# An antibody Fv against a Bacteroidota HMA domain-containing protein

The starting design is an antibody Fv whose heavy and light chains both meet the target, an HMA domain-containing protein from Bacteroidota.

Target sequence: MNTVFTIEPGVEVLVFRTNIRFKKDLRQVSAALDNTPGIRRWNVDREDTDKVLRIESTRLQPADIIQLITAAGFHCEELPE

Starting design: VH: QVQLQESGPGLVKPSETLSLTCTVSGFINEWDLLHWVRQAPGKGLEWLGVIRYDGSTHYNTPFTSRLTISVDTSKNQFSLKLSSVTAADTAVYYCAREDLTTPFHWGQGTLVTVSS VL: EIVLTQSPDFQSVTPKEKVTITCRASQSVGSSLHWYQQKPDQSPKLLIKHASTLESGIPSRFSGSGSGTDFTLTINSLEAEDAATYYCQQDLSYPLTFGQGTKLEIK

Predicted structure:
């Protein structure tokens, strides 16, 4: 099997339930996340009931993300498998 | 093997804009981080900023008002513009590519002299 | 901003000797620290990534160790071709920063 199907070695996808809801919330979260080189891309699905934060990163753990989002003033918990 | 090559004028007059382009020998992919770094003669390395595939940037604080980095993925190029230059901006300018597993792959560097 | 301080600034060394260069970060960078070698009129060349991982094609006499704030680059048996300036660099957070450099010369 090859890895052409969008699986990138070295990139981990982490997903979290949050209360990030408004455009102003995105500005606060963006300030925290964009200063972190290990976070390569991120988005928040604000239409989702869980306000899912999706992080594409290298060498980061779920606890690192929870700390960043909590320090920015938002709830953040890892979504279960 | 990734190769990067800087190009642009080697001499710039004070108060004008320094403009450089970096050409990547392969292609710029969506995970690449594309950097500019400079080194004044006899001095250490100074990071200027980074651009992502989507055009988003982060600049080193002293340069936020003068620095613009841009990318053209269709040409495998990214560029630097530094406005209002002075003699203090005389340096070798390096472009660099960071991929998912390896920090900087460095270009060869180009000397830019700011002089009247 | 994370400041990286290298020691020593300069060292004159005899071939075959073991050389140790240190890099201290003003705050923890975990393992997000890299070592580069720069020879005169050349671009920097990656030696060690992520504190301790030897880059492909780099001689095994080079090694890196440490985590957090204190890091070491070691050259176990110095060769004449190792005369260069060595830089540490962190990429834990922006702005990316470099140490001031350590110049090695051969006696």
């Amino acid at each position: 099997m090859n890895t052409v199907f969008t699986i990138e070695p070295g990139v981990e996808v982490l997903v979290f339930r949050t209360n990030i809801r408004f455009k102003k919330d995105l500005r606060q979260v963006s300030a925290a996340l964009d200063n972190t080189p290990g976070i390569r891309r991120w988005n928040v699905d604000r239409e989702d009931t869980d306000k899912v934060l999706r992080i594409e990163s290298t060498r980061l753990q779920p606890a690192d993300i929870i700390q960043l989002i909590t320090a920015a003033g938002f709830h953040c918990e890892e979504l279960p498998e | 093997q990734v190769q990067l090559q800087e190009s642009g004028p080697g001499l710039v007059k004070p108060s004008e804009t320094l403009s450089l382009t970096c050409t990547v020998s392969g292609f710029i992919n969506e995970w690449d981080l594309l950097h500019w770094v400079r080194q004044a003669p006899g001095k250490g390395l100074e990071w200027l900023g980074v651009i992502r595939y989507d055009g988003s940037t982060h600049y080193n604080t002293p340069f936020t008002s003068r620095l613009t980095i841009s990318v053209d993925t269709s040409k495998n190029q990214f560029s630097l513009k530094l406005s209002s230059v002075t003699a203090a901006d005389t340096a070798v300018y390096y472009c660099a590519r960071e991929d998912l597993t390896t920090p900087f792959h460095w270009g060869q560097g180009t000397l830019v002299t700011v002089s009247s | 901003e994370i400041v990286l301080t290298q020691s020593p600034d300069f060292q004159s060394v005899t071939p075959k000797e073991k050389v140790t260069i240190t890099c201290r970060a003003s705050q923890s960078v975990g393992s997000s620290l890299h070592w580069y070698q720069q020879k005169p009129d050349q671009s920097p060349k990656l030696l060690i990534k992520h504190a301790s991982t030897l880059e492909s094609g780099i001689p095994s006499r080079f090694s890196g160790s440490g985590s957090g704030t204190d890091f070491t680059l070691t050259i176990n048996s110095l060769e004449a071709e190792d005369a260069a300036t060595y830089y540490c660099q962190q990429d834990l957070s922006y702005p990316l920063t470099f140490g001031q450099g350590t110049k090695l010369e051969i006696k």

Every structure here is modelled, and every verdict on binding comes from a prediction rather than a measurement. Numbering is sequential along each chain. Antibody residues are marked heavy or light, and unmarked residues belong to the target.

In CDR-H1, heavy Trp31 lies against Glu8, Val11, Arg40, Arg41 and Glu56, while heavy Glu30 forms a salt bridge with Arg41. In CDR-H3, heavy Glu98 pairs with Arg40 and heavy Leu100 rests on Val11. Light Ser32 and light His50 meet Arg59, and light Tyr94 covers Asn35 and Pro37. Each candidate is compared with its parent, the best design so far.

## The heavy loops around Val11

Applied to the starting design, heavy L100S is predicted to be strongly beneficial for binding. Serine trades the leucine's contact with Val11 for a hydrogen bond to the Pro9 backbone. Heavy Trp31 also gains a hydrogen bond to Glu56, and heavy Thr101 settles against Pro9. A small polar residue probably suits this stretch of target backbone. This candidate becomes the parent.

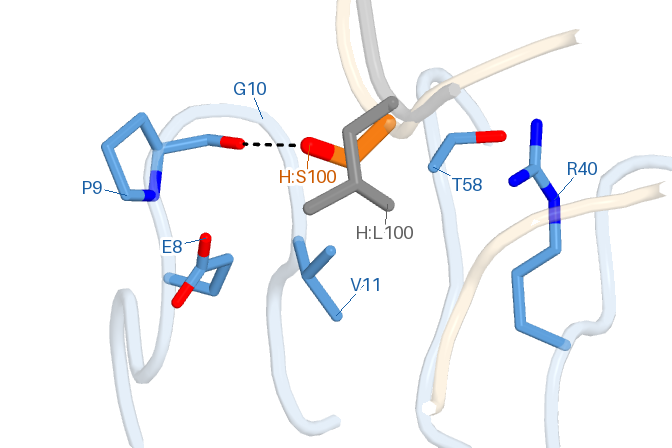
Heavy L100S near Pro9 and Val11, with the old side chain gray, the new one orange and target residues blue. In every panel, a dashed line is a polar contact in that particular model; only those that persist from model to model count as bonds in the text.

The predicted affinity of heavy W31L comes out far behind the parent's. Leucine keeps contact with Val11, Arg40 and Arg41, but loses Ile7, Glu8 and the hydrogen bond to Glu56. The site appears to need the breadth of the indole ring, and perhaps its NH donor.

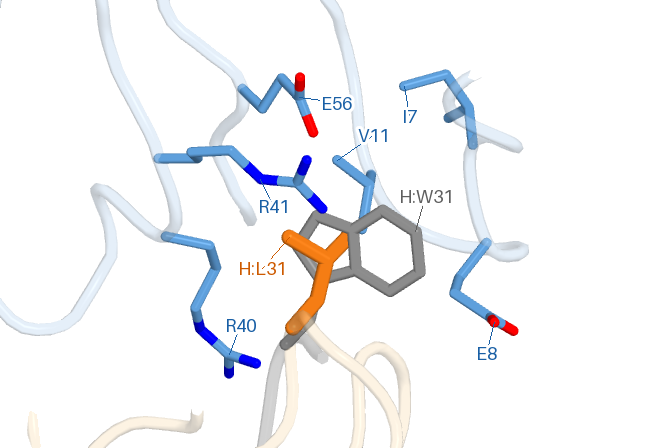
Heavy W31L among Ile7, Glu8, Val11, Arg40, Arg41 and Glu56.

With heavy S100M, predicted binding moves sharply downward. Methionine lacks the hydroxyl that serine offers the Pro9 backbone. The complex cannot be modelled reliably, so a poor fit for larger hydrophobic residues is only an inference, though it agrees with the leucine result.

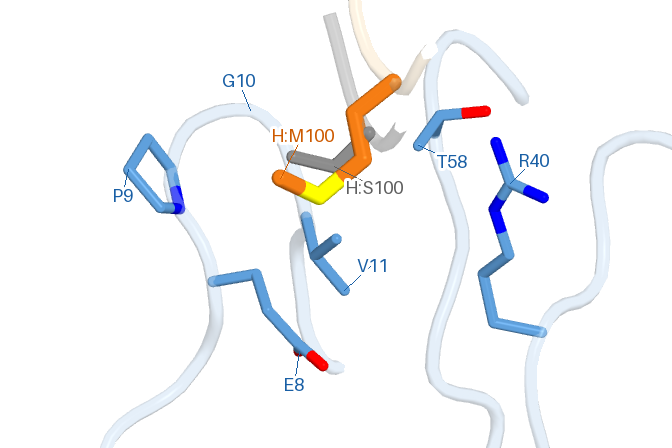
Heavy S100M beside Pro9, Gly10 and Val11.

## The heavy loops from Asp34 to Arg41

Heavy R52L behaves in the model as a weaker binder. The CDR-H2 arginine donates a hydrogen bond to the Asp34 backbone, whereas leucine finds no lasting contact. Heavy His58 takes over that bond, but hydrogen bonds from heavy Trp31 to Glu56 and light His50 to Arg59 disappear, so the cost may be spread across the interface.

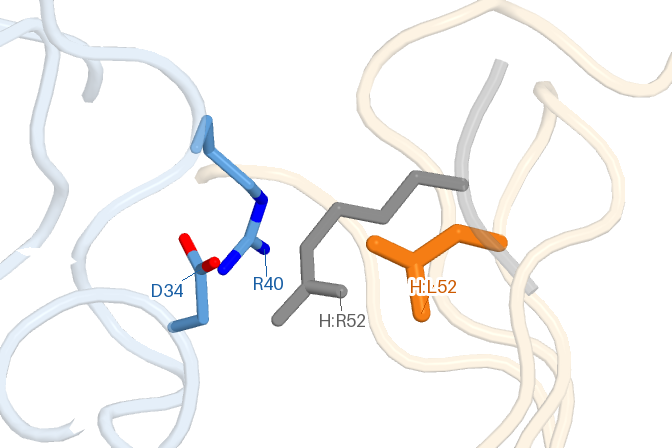
Heavy R52L near Asp34 and Arg40.

With heavy W31K, the predicted interaction suffers greatly, and no dependable placement emerges. Replacing the broad ring with a flexible, positively charged chain probably removes packing and invites repulsion from Arg40 and Arg41.

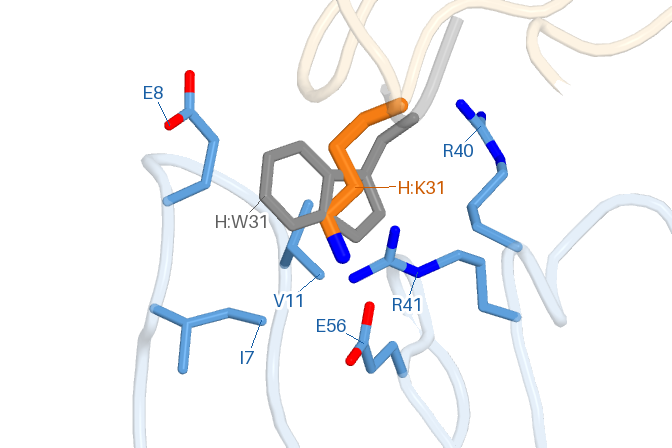
Heavy W31K laid onto the parent's pose, with Glu8, Arg40, Arg41 and Glu56.

For heavy L33Y, the expected consequence for complex formation is a large loss. Leucine fits against Pro37 and Arg40, while tyrosine keeps only Arg40. Heavy Ser100 gains contacts with Glu8, but heavy Glu30 loses its salt bridge and heavy Trp31 its packing against Val11 and Arg40. The larger ring seems to unseat CDR-H1.

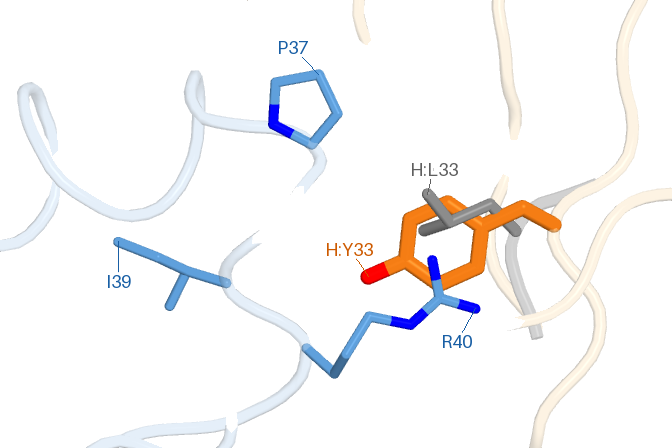
Heavy L33Y beside Pro37, Ile39 and Arg40.

## CDR-H3 opposite Arg40

Heavy E98R is predicted to be highly detrimental to binding. It replaces the acidic partner of Arg40 with another positive charge. Repulsion is the likely cause, although there is no trustworthy structure to confirm it.

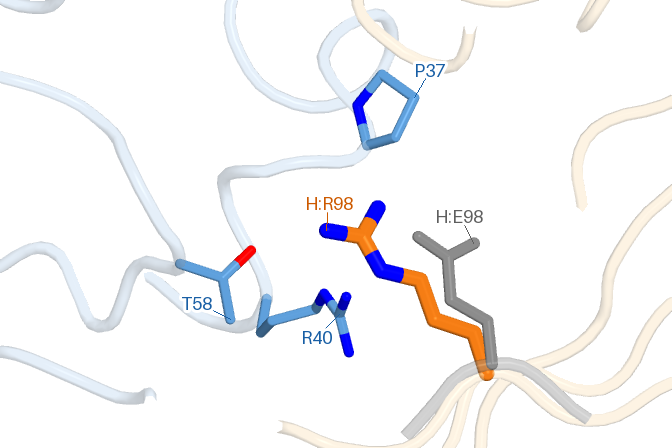
Heavy E98R laid onto the parent's pose, with Pro37, Arg40 and Thr58.

The computed affinity of heavy E98D comes out ahead of the parent's. Aspartate keeps the Arg40 salt bridge, while heavy Ser100 switches its hydrogen bond from Pro9 to Arg40. The shorter acid may draw the loop into a better fit around the arginine. The parent now carries heavy L100S/E98D.

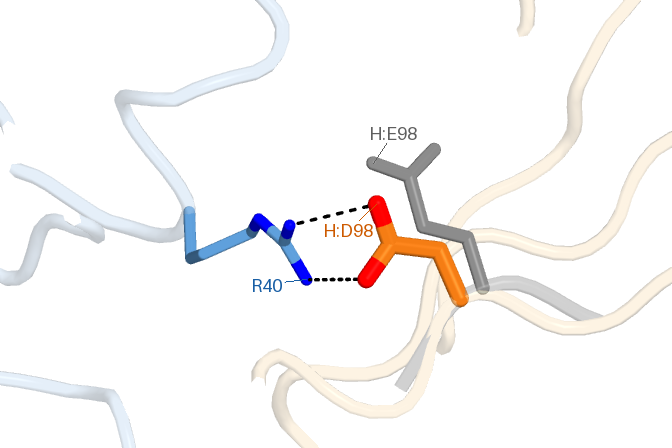
Heavy E98D opposite Arg40.

## CDR-H2 and CDR-L3 along Asp34 to Pro37

Heavy H58T is modelled as a binder roughly equivalent to the parent. Histidine's hydrogen bond to the Asp34 backbone gives way to a glancing contact, and heavy Ser100 loses its packing against Gly10. These contacts seem dispensable, and the mutation is not kept.

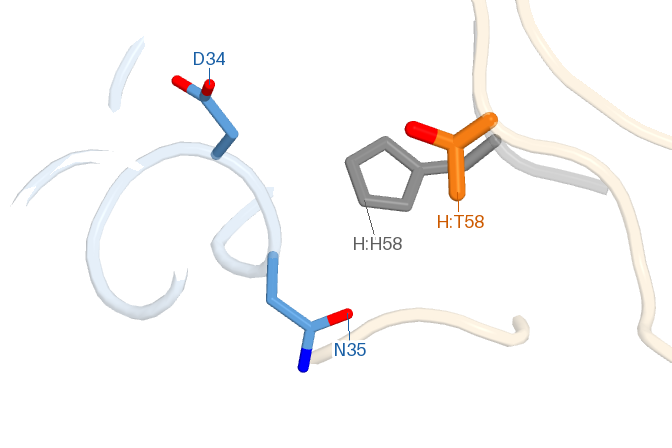
Heavy H58T beside Asp34 and Asn35.

With light Y94K, the computed interaction suffers badly. Lysine retains the backbone hydrogen bond with Asn35 and the packing against Asn35 and Pro37, and even adds a bond to the Asp34 backbone. Heavy Ser100 switches from Arg40 back to Pro9. These contacts do not readily explain so large a drop.

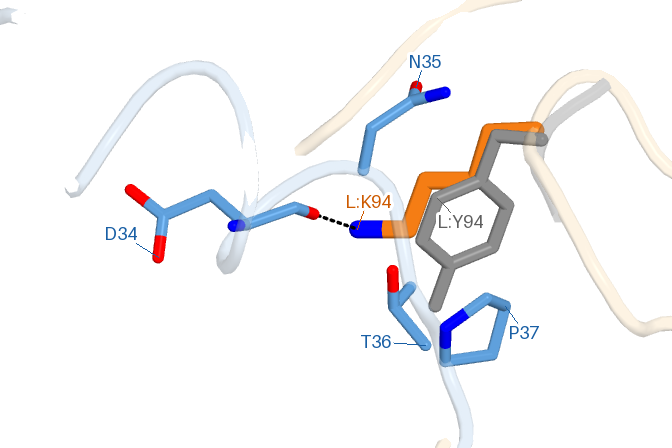
Light Y94K alongside Asp34, Asn35, Thr36 and Pro37.

Heavy R52Y brings a large predicted loss in complex formation. In this parent the arginine only grazes Asp34, Ile39 and Arg40, and tyrosine just brushes Pro37. Yet the antibody shifts, breaking CDR-H1 contacts with Glu8, Val11 and Arg41. A residue with little direct contact may still help set the pose.

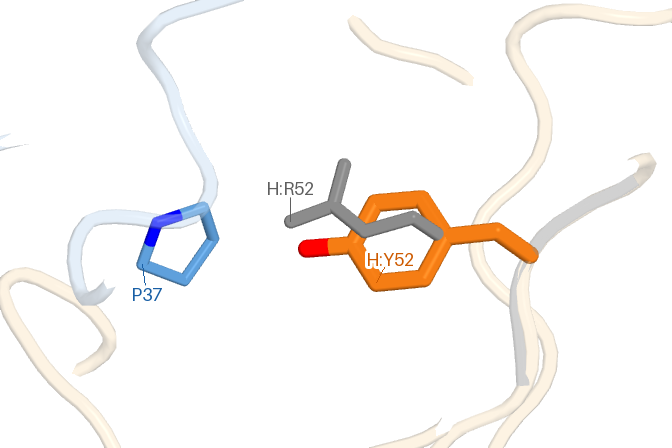
Heavy R52Y near Pro37, with the parent laid onto the new pose.

## The loops around Arg59

Applied to the parent, light H50S is predicted to benefit binding. The CDR-L2 histidine lies against Arg59 and hydrogen-bonds to it, whereas serine hardly reaches it. Arg59 instead gains a salt bridge with heavy Asp98, a backbone hydrogen bond with heavy Ser100 and packing from heavy Pro103. Removing the ring plausibly lets the arginine reach CDR-H3. This mutation joins the parent.

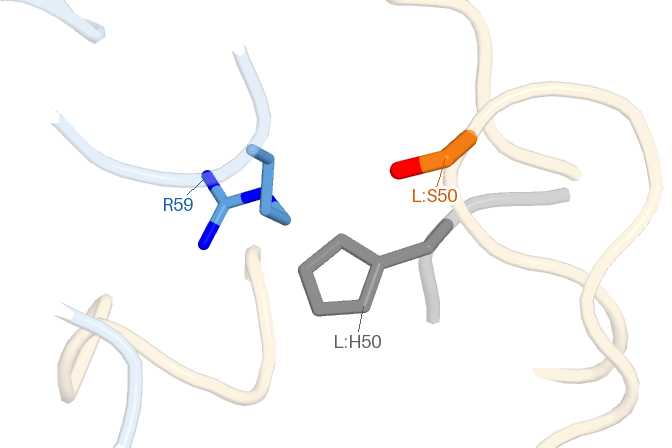
Light H50S beside Arg59.

The predicted affinity of heavy T101A comes out about even with the parent's. Threonine only skims Pro9, Gly10 and Arg59, and alanine is similarly peripheral. A hydrogen bond from heavy Asn29 to Glu8 disappears at little apparent cost. The parent keeps threonine.

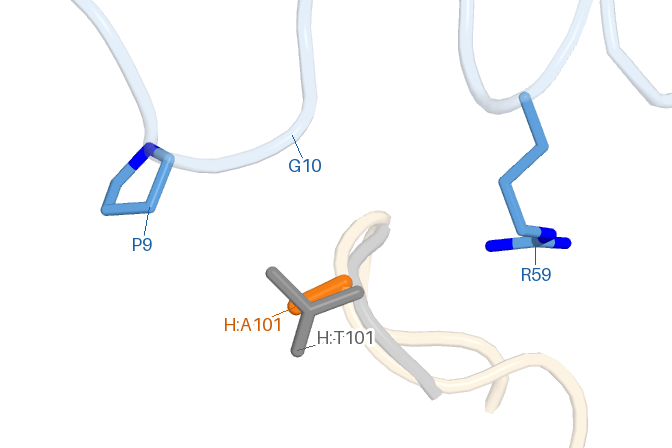
Heavy T101A near Pro9, Gly10 and Arg59.

## Both chains around Pro37

With light Y94Q, expected binding moves downward. Glutamine preserves tyrosine's contacts with Asn35 and Pro37. New hydrogen bonds form elsewhere, but heavy Trp31 loses its bond to Glu56. Taken with the lysine result, this suggests that an aromatic ring covers this surface better than a flexible polar chain.

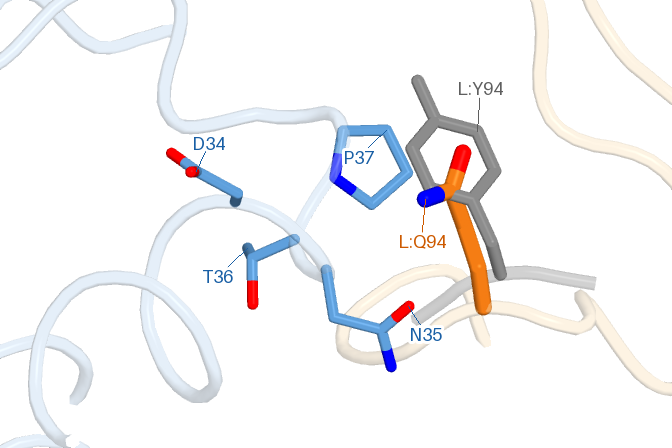
Light Y94Q alongside Asp34, Asn35, Thr36 and Pro37.

Light D91Q is predicted to behave much like the parent. The salt bridge to Arg59 becomes a hydrogen bond, and glutamine adds contact with Pro37. The charge may be expendable because heavy Asp98 also pairs with Arg59. The parent stays unchanged.

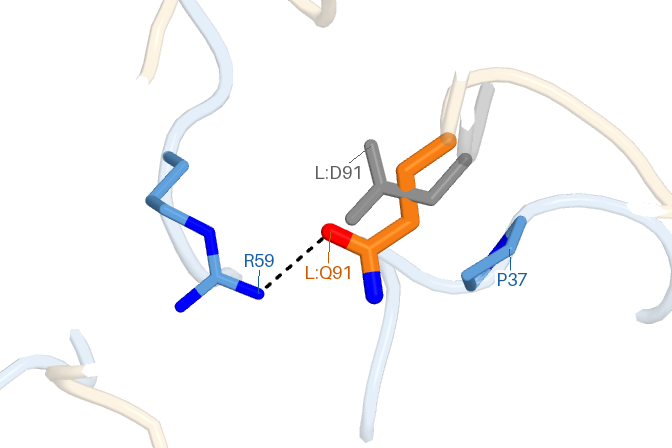
Light D91Q with Pro37 and Arg59.

With heavy L33W, the modelled interaction suffers severely. Tryptophan touches Pro37 and Gly38 but gives up leucine's contact with Arg40, and neighbouring CDR-H1 residues lose contacts with Glu8, Val11 and Arg41. As with tyrosine, excess bulk probably displaces the loop.

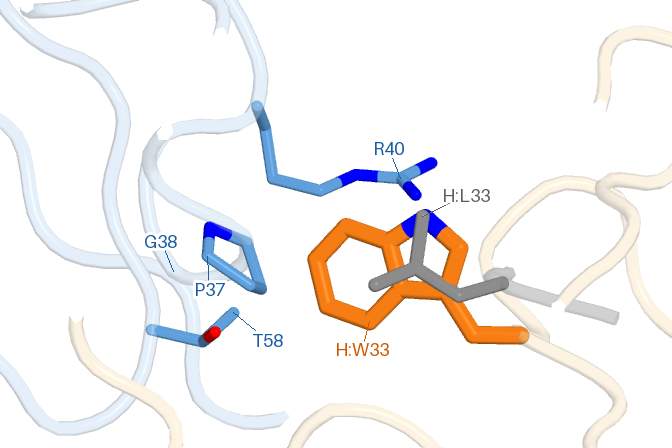
Heavy L33W among Pro37, Gly38, Arg40 and Thr58.

## The whole interface

The best design combines heavy L100S/E98D with light H50S, and is predicted to bind far better than the start.

Final design: VH: QVQLQESGPGLVKPSETLSLTCTVSGFINEWDLLHWVRQAPGKGLEWLGVIRYDGSTHYNTPFTSRLTISVDTSKNQFSLKLSSVTAADTAVYYCARDDSTTPFHWGQGTLVTVSS VL: EIVLTQSPDFQSVTPKEKVTITCRASQSVGSSLHWYQQKPDQSPKLLIKSASTLESGIPSRFSGSGSGTDFTLTINSLEAEDAATYYCQQDLSYPLTFGQGTKLEIK

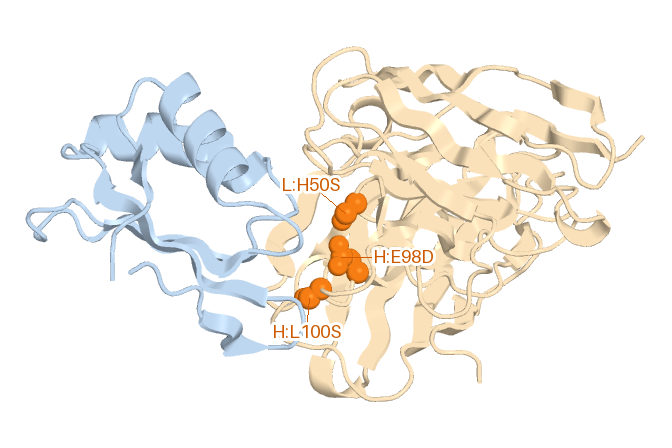
The final complex, with the target pale blue, the antibody pale orange and the side chains from heavy L100S/E98D and light H50S as orange spheres.

The predictions favor a binder that meets the target's arginines with acids: heavy Glu30 at Arg41, and the short heavy Asp98 at Arg40 and Arg59. They favor aromatic rings at heavy Trp31, spanning the target's strands, and at light Tyr94, over Asn35 and Pro37. Small polar serines are preferred at heavy 100 and light 50, a moderately sized leucine at heavy 33, and arginine at heavy 52. Heavy 58, heavy 101 and light 91 tolerate the substitutions tried.

The same predictions argue against positive charge at heavy 31 or heavy 98, bulky rings at heavy 33 and larger hydrophobic chains at heavy 100. They also discourage giving up the rings at heavy 31 and light 94, even for residues that preserve many of the same contacts.